Designing a minibinder against a bacterial cell wall ligase

Target sequence: MISVTLSKIADVLGAEHRGADLTLDTVITDTRKVTPGCLFVALKGERFDAHDFADKAKANGAGALLVSRPLDIDLPQVIVKDTRQAFGQLAAWVRMQVPARWWR

Starting binder sequence: GDEEEAIREARRELAEAERRMRRVRRAGDDPERLLDLVVRFIDLKNALAQYPGEPSEEADRIAEALVEAYADLANR

Computed backbone of the complex, before any changes:
């Protein structure tokens, strides 16, 4: 569990923050594990692009999105150039903040 | 269908990646190479989670270890 605002995450990543601010307690990459108050990070691979799953993440209760392009979804969003790099930056930063698992 | 074939292929790729990761030493001290490995593995594992038949607990353990290894390397 973490306790950090979306605006702080945007600041750490040097990224644009669109929409409301909120406190987040987990980072999720798997839409099946989405919980209220989570940040959904859309990673992209060779076969699948998790940006295509952001509507499902919202439906499952995600509180905000971390994306590489703005999505037409009514959730707060942090927009970065590359979600791979942003995830790595978050992993390094959050590791210094908490000893417990902060992502799934 | 084409979707079912893609899922079967992705499952084979995940199984192969799991076997490789059990034998892989670190990608040296290059955090960019380790991050690339971490993200590719997580993306594949999570993509399969969109379909019936969740990724194995072993895949989750491997992903956790990779993220921790990357975070430790990046913070040196």
């Amino acid at each position: 569990m973490i306790s950090v605002t979306l605006s702080k995450i945007a600041d750490v990543l040097g990224a644009e923050h669109r929409g409301a601010d909120l406190t987040l307690d987990t980072v999720i990459t798997d839409t099946r594990k989405v919980t209220p108050g989570c940040l959904f990070v859309a990673l992209k691979g060779e076969r699948f692009d998790a940006h295509d799953f952001a509507d499902k993440a919202k439906a499952n209760g995600a509180g905000a999105l971390l994306v590489s392009r703005p999505l037409d979804i009514d959730l707060p969003q942090v927009i970065v150039k590359d979600t791979r790099q942003a995830f790595g930056q978050l992993a390094a930063w959050v590791r210094m903040q908490v000893p417990a698992r902060w992502w799934r | 269908g084409d979707e079912e074939e893609a899922i079967r292929e992705a499952r084979r790729e995940l199984a192969e990646a799991e076997r490789r990761m059990r034998r892989v030493r670190r990608a040296g001290d290059d955090p960019e190479r380790l991050l690339d490995l971490v993200v590719r593995f997580i993306d594949l594992k999570n993509a399969l989670a969109q379909y019936p038949g969740e990724p194995s607990e072993e895949a989750d353990r491997i992903a956790e270890a990779l993220v921790e290894a990357y975070a430790d390397l990046a913070n040196r």

The target is UDP-N-acetylmuramoylalanyl-D-glutamyl-2,6-diaminopimelate--D-alanalanyl ligase from Gammaproteobacteria, possibly just one domain of it. The site combines a helical stretch from Arg84 to Met96 with loops carrying Thr29 to Lys33, Leu43 to Phe48, Arg101 and Trp103. It offers several positive charges around a hydrophobic patch of Leu43, Phe87 and Trp103. The 76-residue binder meets it mainly with its second and third helices.

All structures and binding effects described here come from computation, and none from laboratory measurement. Each variant is made from and compared with the baseline, the best design so far, which is initially the starting sequence.

The substitution D72W gives far lower predicted affinity. In the baseline, Asp72 on the binder's third helix forms a salt bridge with target Arg95. Tryptophan removes the charge and adds a bulky ring, either of which could hurt. The variant cannot be placed reliably on the target, so its new contacts are unknown.

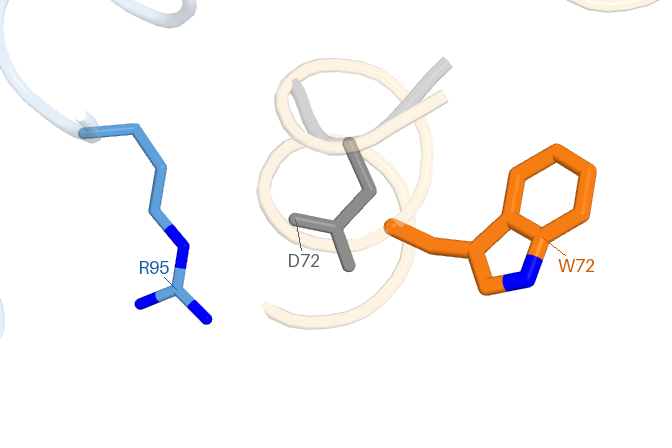
D72W overlaid on the baseline pose near target Arg95, with the old side chain in gray, the new one in orange and the target in blue. Throughout, dashed lines are the polar contacts of just the one model drawn; the text follows the consensus of the predictions, so the two can differ.

L35Q with D43V, both in the second helix, is expected to reduce affinity sharply. Binder Leu35 rests against target Arg84, Gln85 and Gly88, while binder Asp43 hydrogen-bonds to the backbone of target Gly45. The pair makes a nonpolar contact polar and removes a hydrogen-bond acceptor. No dependable complex emerges, and either change could be responsible.

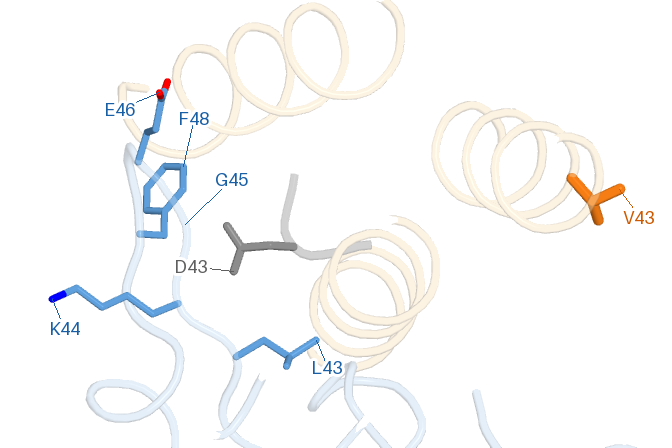
D43V overlaid on the baseline pose, with target Leu43, Gly45, Glu46 and Phe48.

The variant carrying Q50E and N75A underperforms badly in silico. Binder Gln50, in the second helix, hydrogen-bonds to target Thr31 and lies against Phe53. Binder Asn75, ending the third helix, bonds to the backbone of target Ala92 and contacts Met96. Both substitutions remove an amide that can donate hydrogen bonds, which may explain why the binding mode becomes uncertain.

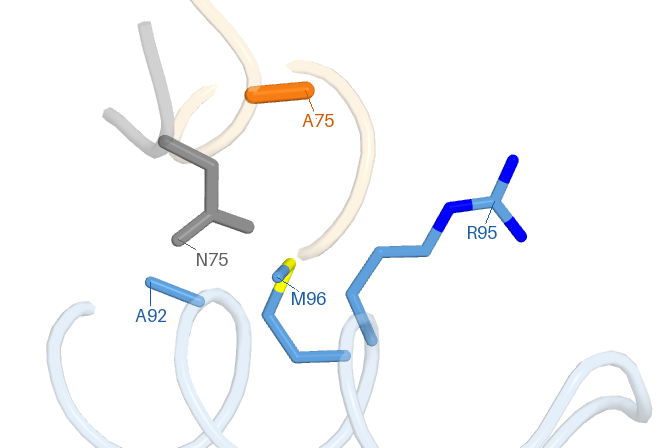
N75A overlaid on the baseline pose, with target Ala92, Arg95 and Met96.

With E32D and E54D together, predicted affinity is much lower. Binder Glu32, in the second helix, pairs with target Arg84 and hydrogen-bonds to Gln85. Binder Glu54, in the loop before the third helix, pairs with target Arg32. Aspartate keeps each charge but shortens its reach by one carbon. The complex is left unresolved, and the two effects cannot be separated here.

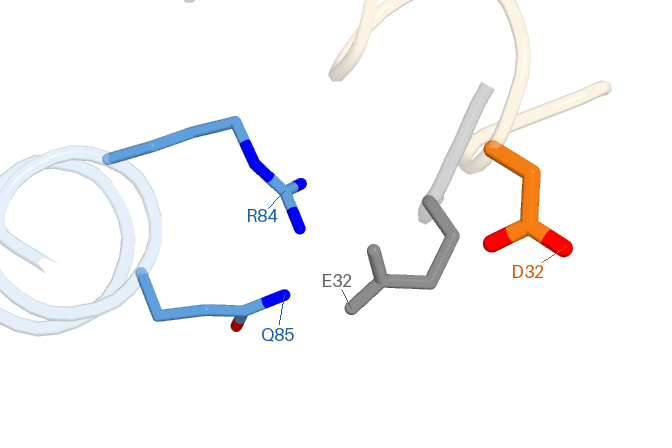
E32D overlaid on the baseline pose, with target Arg84 and Gln85.

Combining E32Y and Y51K is expected to reduce affinity greatly. Tyrosine puts a large neutral ring where binder Glu32 meets target Arg84 and Gln85. Lysine replaces binder Tyr51, a loop residue that only grazes target Phe48, and brings positive charge toward an already positive site. With no credible placement of the variant, the cause stays open.

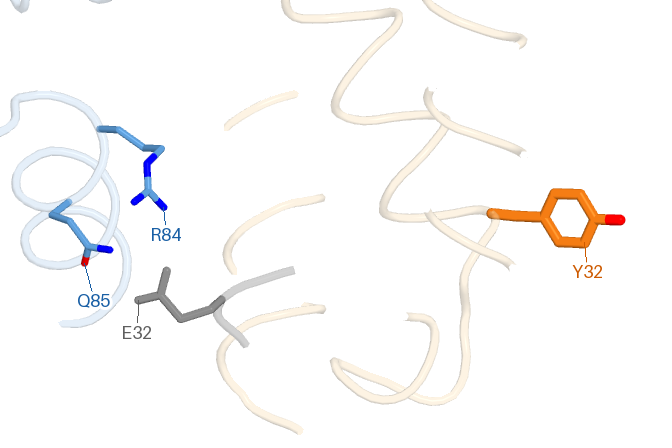
E32Y overlaid on the baseline pose, with target Arg84 and Gln85.

Y70H on its own strongly underperforms in silico. Binder Tyr70, in the third helix, lies against target Gly88. Because glycine has no side chain, it leaves a stretch of helix surface that a broad ring can cover. The smaller, more polar histidine may cover it less well, although the modelled complex is too uncertain to show this.

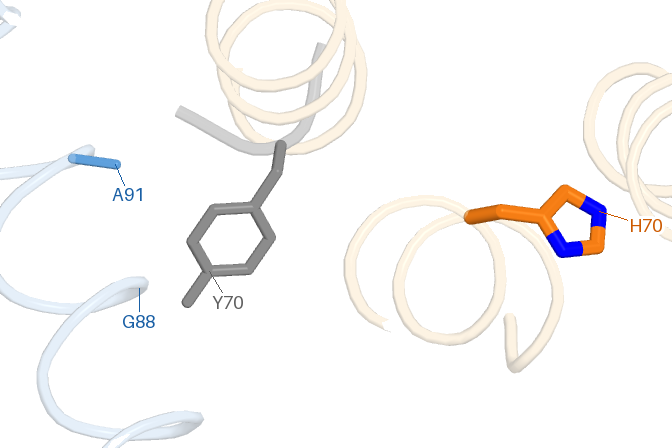
Y70H overlaid on the baseline pose, with target Gly88 and Ala91.

Predicted affinity is far lower for E54D alone, and the binder has no well-defined position on the target. The shorter side chain may fail to preserve the salt bridge from binder Glu54 to target Arg32, or it may alter the binder's loop. This substitution is enough to account for the earlier result with E32D, whose own effect remains unknown.

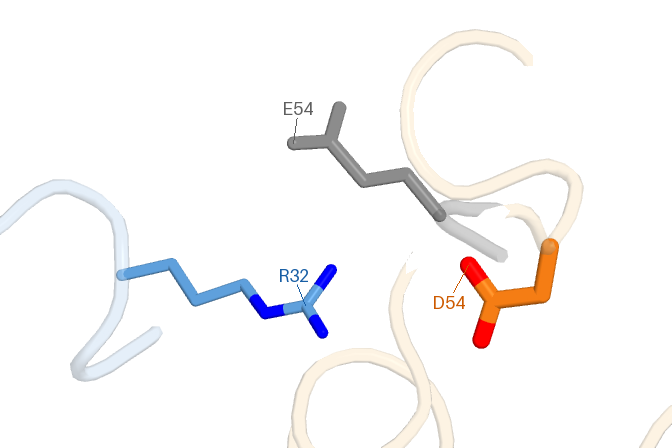
E54D overlaid on the baseline pose, with target Arg32.

K45A is expected to reduce affinity by a wide margin. Binder Lys45, in the second helix, sits near target Lys33, so alanine might seem to relieve a repulsion. Instead, the prediction no longer settles on a complex. The baseline contacts do not explain this result.

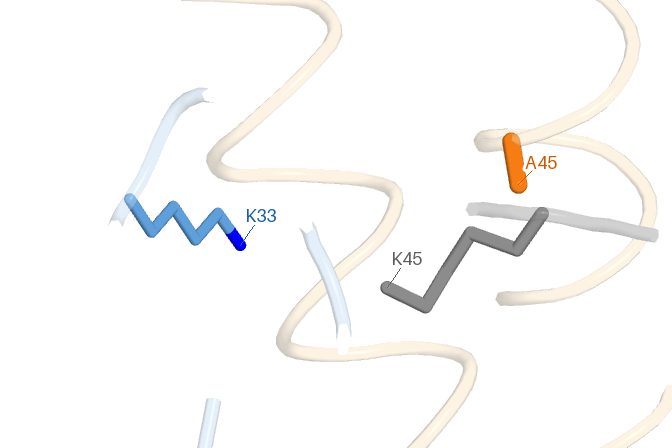
K45A overlaid on the baseline pose, with target Lys33.

E64Y together with V67A, both in the third helix, leads to much lower predicted affinity. Binder Glu64 lies along target Arg101 and forms a salt bridge with it, while binder Val67 fits against target Phe87 and Trp103. Losing the charge pair or shrinking the hydrophobic contact could each explain the lack of a reliable bound structure.

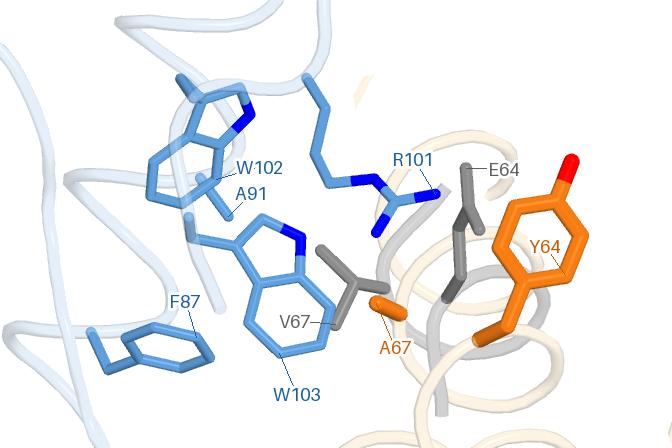
E64Y and V67A overlaid on the baseline pose, with target Phe87, Arg101 and Trp103.

The N46S variant underperforms heavily in silico. From the second helix, binder Asn46 hydrogen-bonds to both the backbone and the side chain of target Thr29, and it touches Asp30. Serine is also polar, but its short hydroxyl probably cannot reproduce the bonding geometry of the amide. Where this variant would sit is unclear.

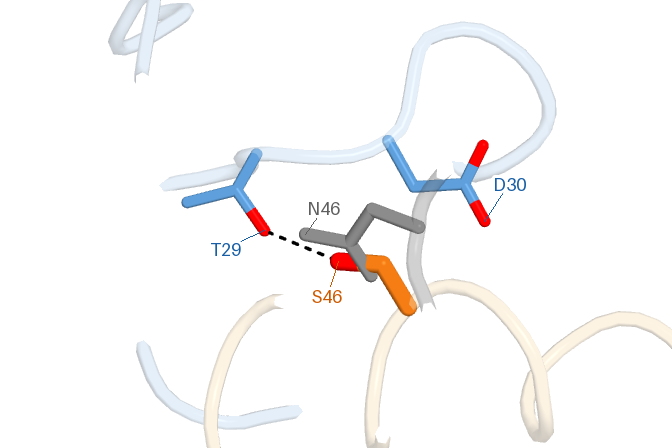
N46S, with target Thr29 and Asp30.

A63W lowers predicted affinity severely. Binder Ala63, in the third helix, makes only a glancing contact with target Trp103. Tryptophan could in principle add hydrophobic contact there, but no trustworthy complex results. A plausible reading is that the space beside the patch is too small for so large a ring.

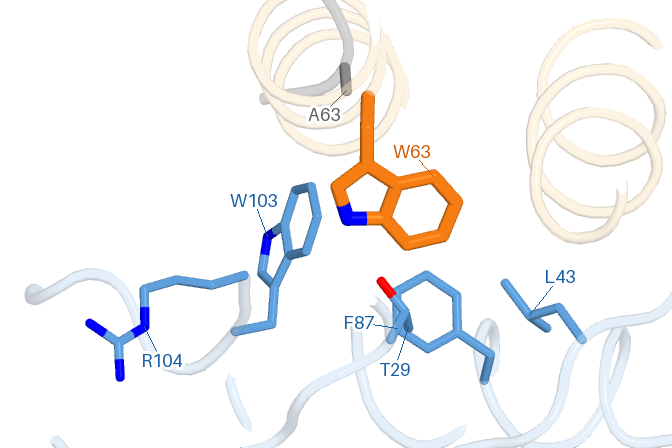
A63W overlaid on the baseline pose, with target Thr29, Leu43, Phe87 and Trp103.

Pairing E13M with E54D is expected to reduce affinity drastically, and the binding mode is undetermined. Methionine cannot form the salt bridge that binder Glu13 makes from the first helix to target Arg47. However, E54D already causes a large predicted loss alone, so the variant says little about position 13.

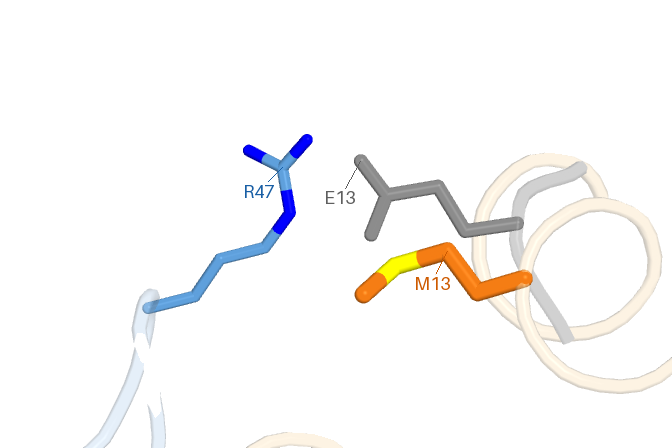
E13M overlaid on the baseline pose, with target Arg47.

For V39L with E54D, predicted affinity is far lower. Binder Val39, in the second helix, nestles against target Leu43 and Arg84, and leucine is a longer hydrophobic replacement. The variant yields no dependable structure of the complex. Leucine evidently does not rescue E54D, but whether it fits by itself is untested.

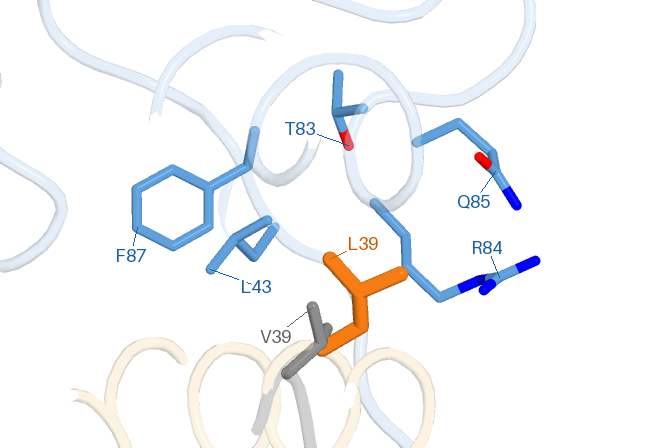
V39L overlaid on the baseline pose, with target Leu43, Arg84 and Phe87.

The substitution I42M substantially underperforms in silico. Binder Ile42 projects from the second helix into the patch of target Leu43, Phe87 and Trp103. Methionine is also hydrophobic, but it is unbranched and more flexible. The loss of a well-defined complex suggests that shape matters here as well as hydrophobicity.

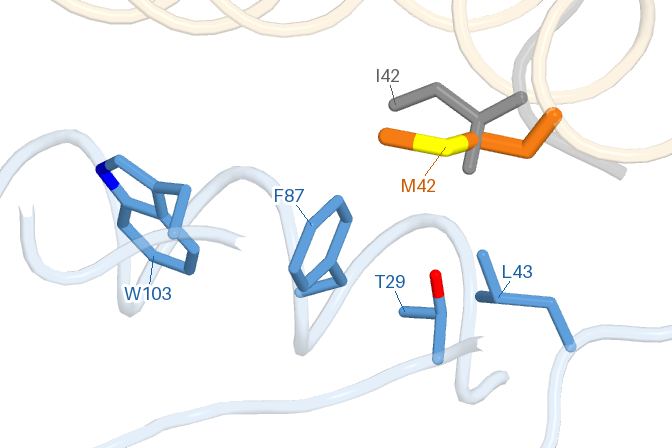
I42M, with target Thr29, Leu43, Phe87 and Trp103.

E32Q with A47F, both in the second helix, gives higher predicted affinity. Binder Gln32 gives up the glutamate's salt bridge to target Arg84 and now just brushes Gln85. Binder Ala47 touched target Phe48, whereas Phe47 lies against target Arg47, whose long, positively charged side chain is a suitable partner for an aromatic ring.

Neighboring contacts rearrange too. Binder Asp43 trades its hydrogen bond to the backbone of target Gly45 for bonds to the backbone of Glu46 and Arg47, and binder Ile42 gains contact with target Thr29. Binder Leu35 loses touch with target Arg84, and binder Asn46 loses its bond to the Thr29 side chain. Neither substitution can be credited alone, but the Arg84 salt bridge appears dispensable in this combination. Both are carried into the new baseline.

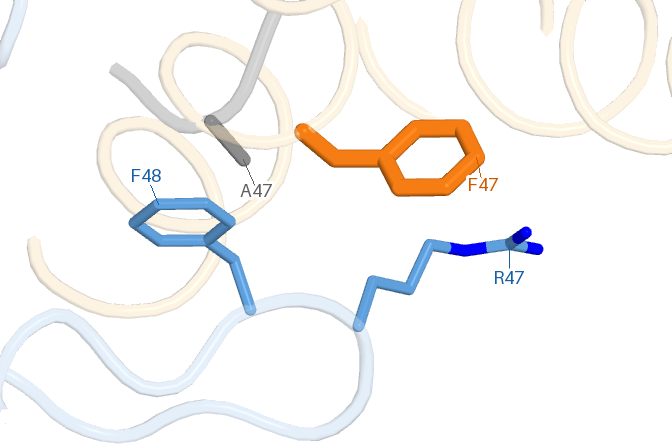
A47F, with target Arg47 and Phe48.

N46Q is expected to reduce affinity considerably. In the current baseline, binder Asn46 hydrogen-bonds to the backbone of target Thr29 and to both the backbone and side chain of Thr31, and it touches Phe48. Glutamine keeps the Thr29 bond and the Phe48 contact but loses Thr31. The binder shifts, breaking the salt bridges from its Glu9 to target Arg47 and from its Asp60 to target Arg32, and parting its Ile42 from target Phe87. Taken with N46S, this suggests that the position needs an amide at asparagine's length.

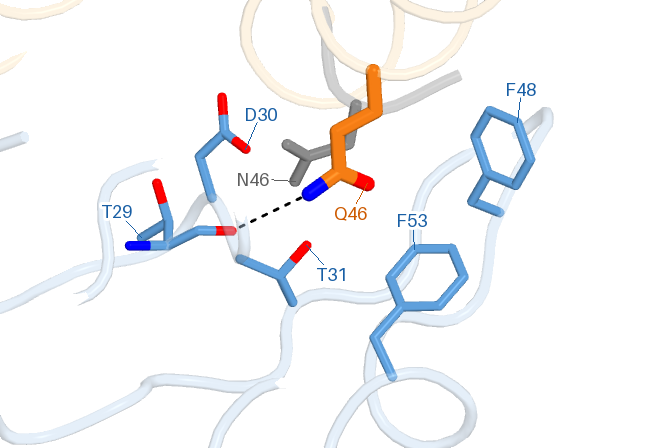
N46Q, with target Thr29, Asp30, Thr31, Phe48 and Phe53.

L66M outperforms the baseline in silico. At this position in the binder's third helix, neither leucine nor methionine makes a lasting contact with the target, so contacts do not explain the gain. An effect on how the binder's own helices fit together is possible. Met66 joins Gln32 and Phe47 in the baseline.

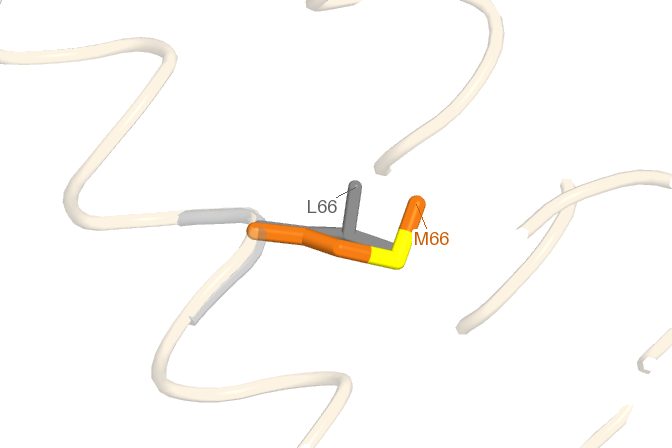
L66M, with no target residue close enough to be drawn.

With Q50H and E68G, predicted affinity is lower. Binder Gln50 now rests against target Phe48, and histidine keeps that contact. Binder Glu68, in the third helix, only skims target Arg101, while glycine there lightly touches Arg95 and Trp103. These small differences explain little. Glycine may destabilize the helix, but its effect is not isolated, and neither substitution is kept.

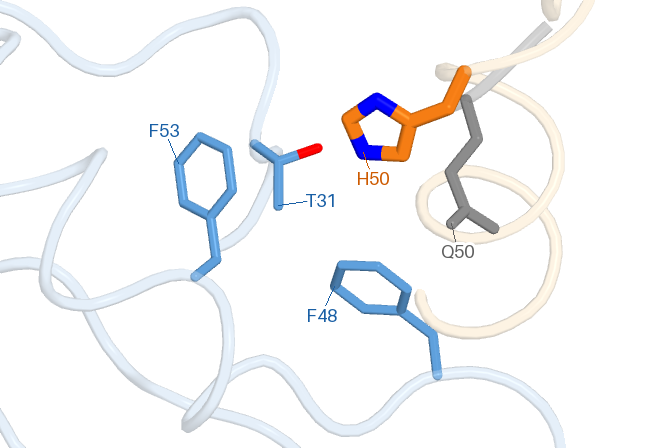
Q50H, with target Thr31, Phe48 and Phe53.

The variant with D43H and P55Q underperforms by a large margin in silico. Binder Asp43 hydrogen-bonds to the backbone of target Glu46, Arg47 and Phe48, an arrangement suited to a compact carboxylate and hard for histidine to copy. Binder Pro55 leans on target Arg32 and probably stiffens its own loop. Either loss could explain why no reliable complex is found.

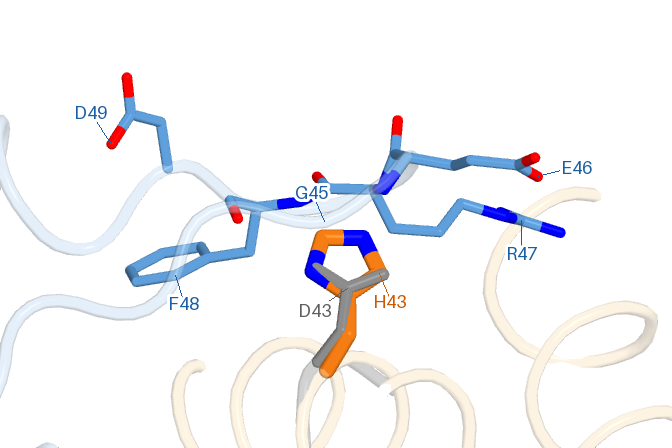
D43H overlaid on the baseline pose, with target Gly45, Glu46, Arg47, Phe48 and Asp49.

The best design overall carries E32Q, A47F and L66M. Its predicted affinity is far higher than that of the starting binder, and its interface is modelled with confidence.

Final binder sequence: GDEEEAIREARRELAEAERRMRRVRRAGDDPQRLLDLVVRFIDLKNFLAQYPGEPSEEADRIAEAMVEAYADLANR

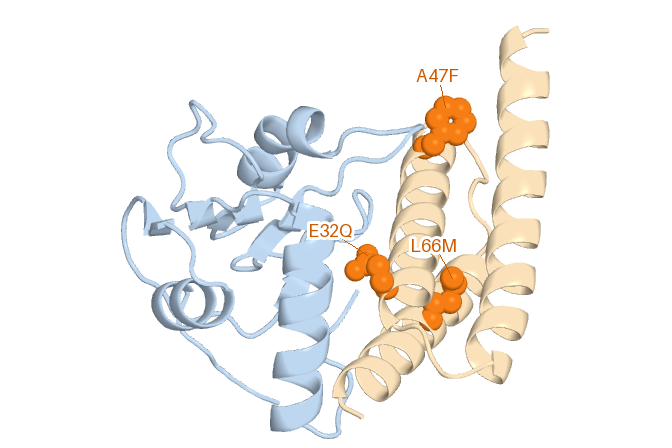
The whole final complex, with the target in pale blue, the binder in pale orange and the side chains that differ from the start as orange spheres.

The predictions favor a binder that covers the target's hydrophobic patch with branched side chains: Ile42 against target Leu43 and Phe87, and Val67 against Phe87 and Trp103. Beside them, binder Leu35, Val39 and Tyr70 cover the target helix from Arg84 to Gly88. The target's loops favor short polar groups, with binder Asn46 bonding to Thr29 and Thr31, and binder Asp43 to the backbone from Glu46 to Phe48. Aromatic Phe47 against target Arg47 is favored in combination with neutral Gln32, and methionine is preferred at binder position 66, away from the target.

Around the edge, the final model pairs binder Glu13 with target Arg47, Asp60 with target Arg32 and Lys33, and Asp72 with target Arg95. Binder Lys45 pairs with target Asp30 despite the positive charges nearby, and binder Asn75 bonds to the backbone of target Ala92.

The predictions argue against changing the length of binder Asn46, shortening Glu54, trimming Lys45, or placing methionine at 42, histidine at 70, or tryptophan at 63 or 72. Most of these were tried only in the starting design, which may be fragile, since even mild changes leave it without a defined complex. Support for Leu35, Val39, Asp43, Val67, Asn75 and Glu13 is less direct, because each was changed only alongside another residue.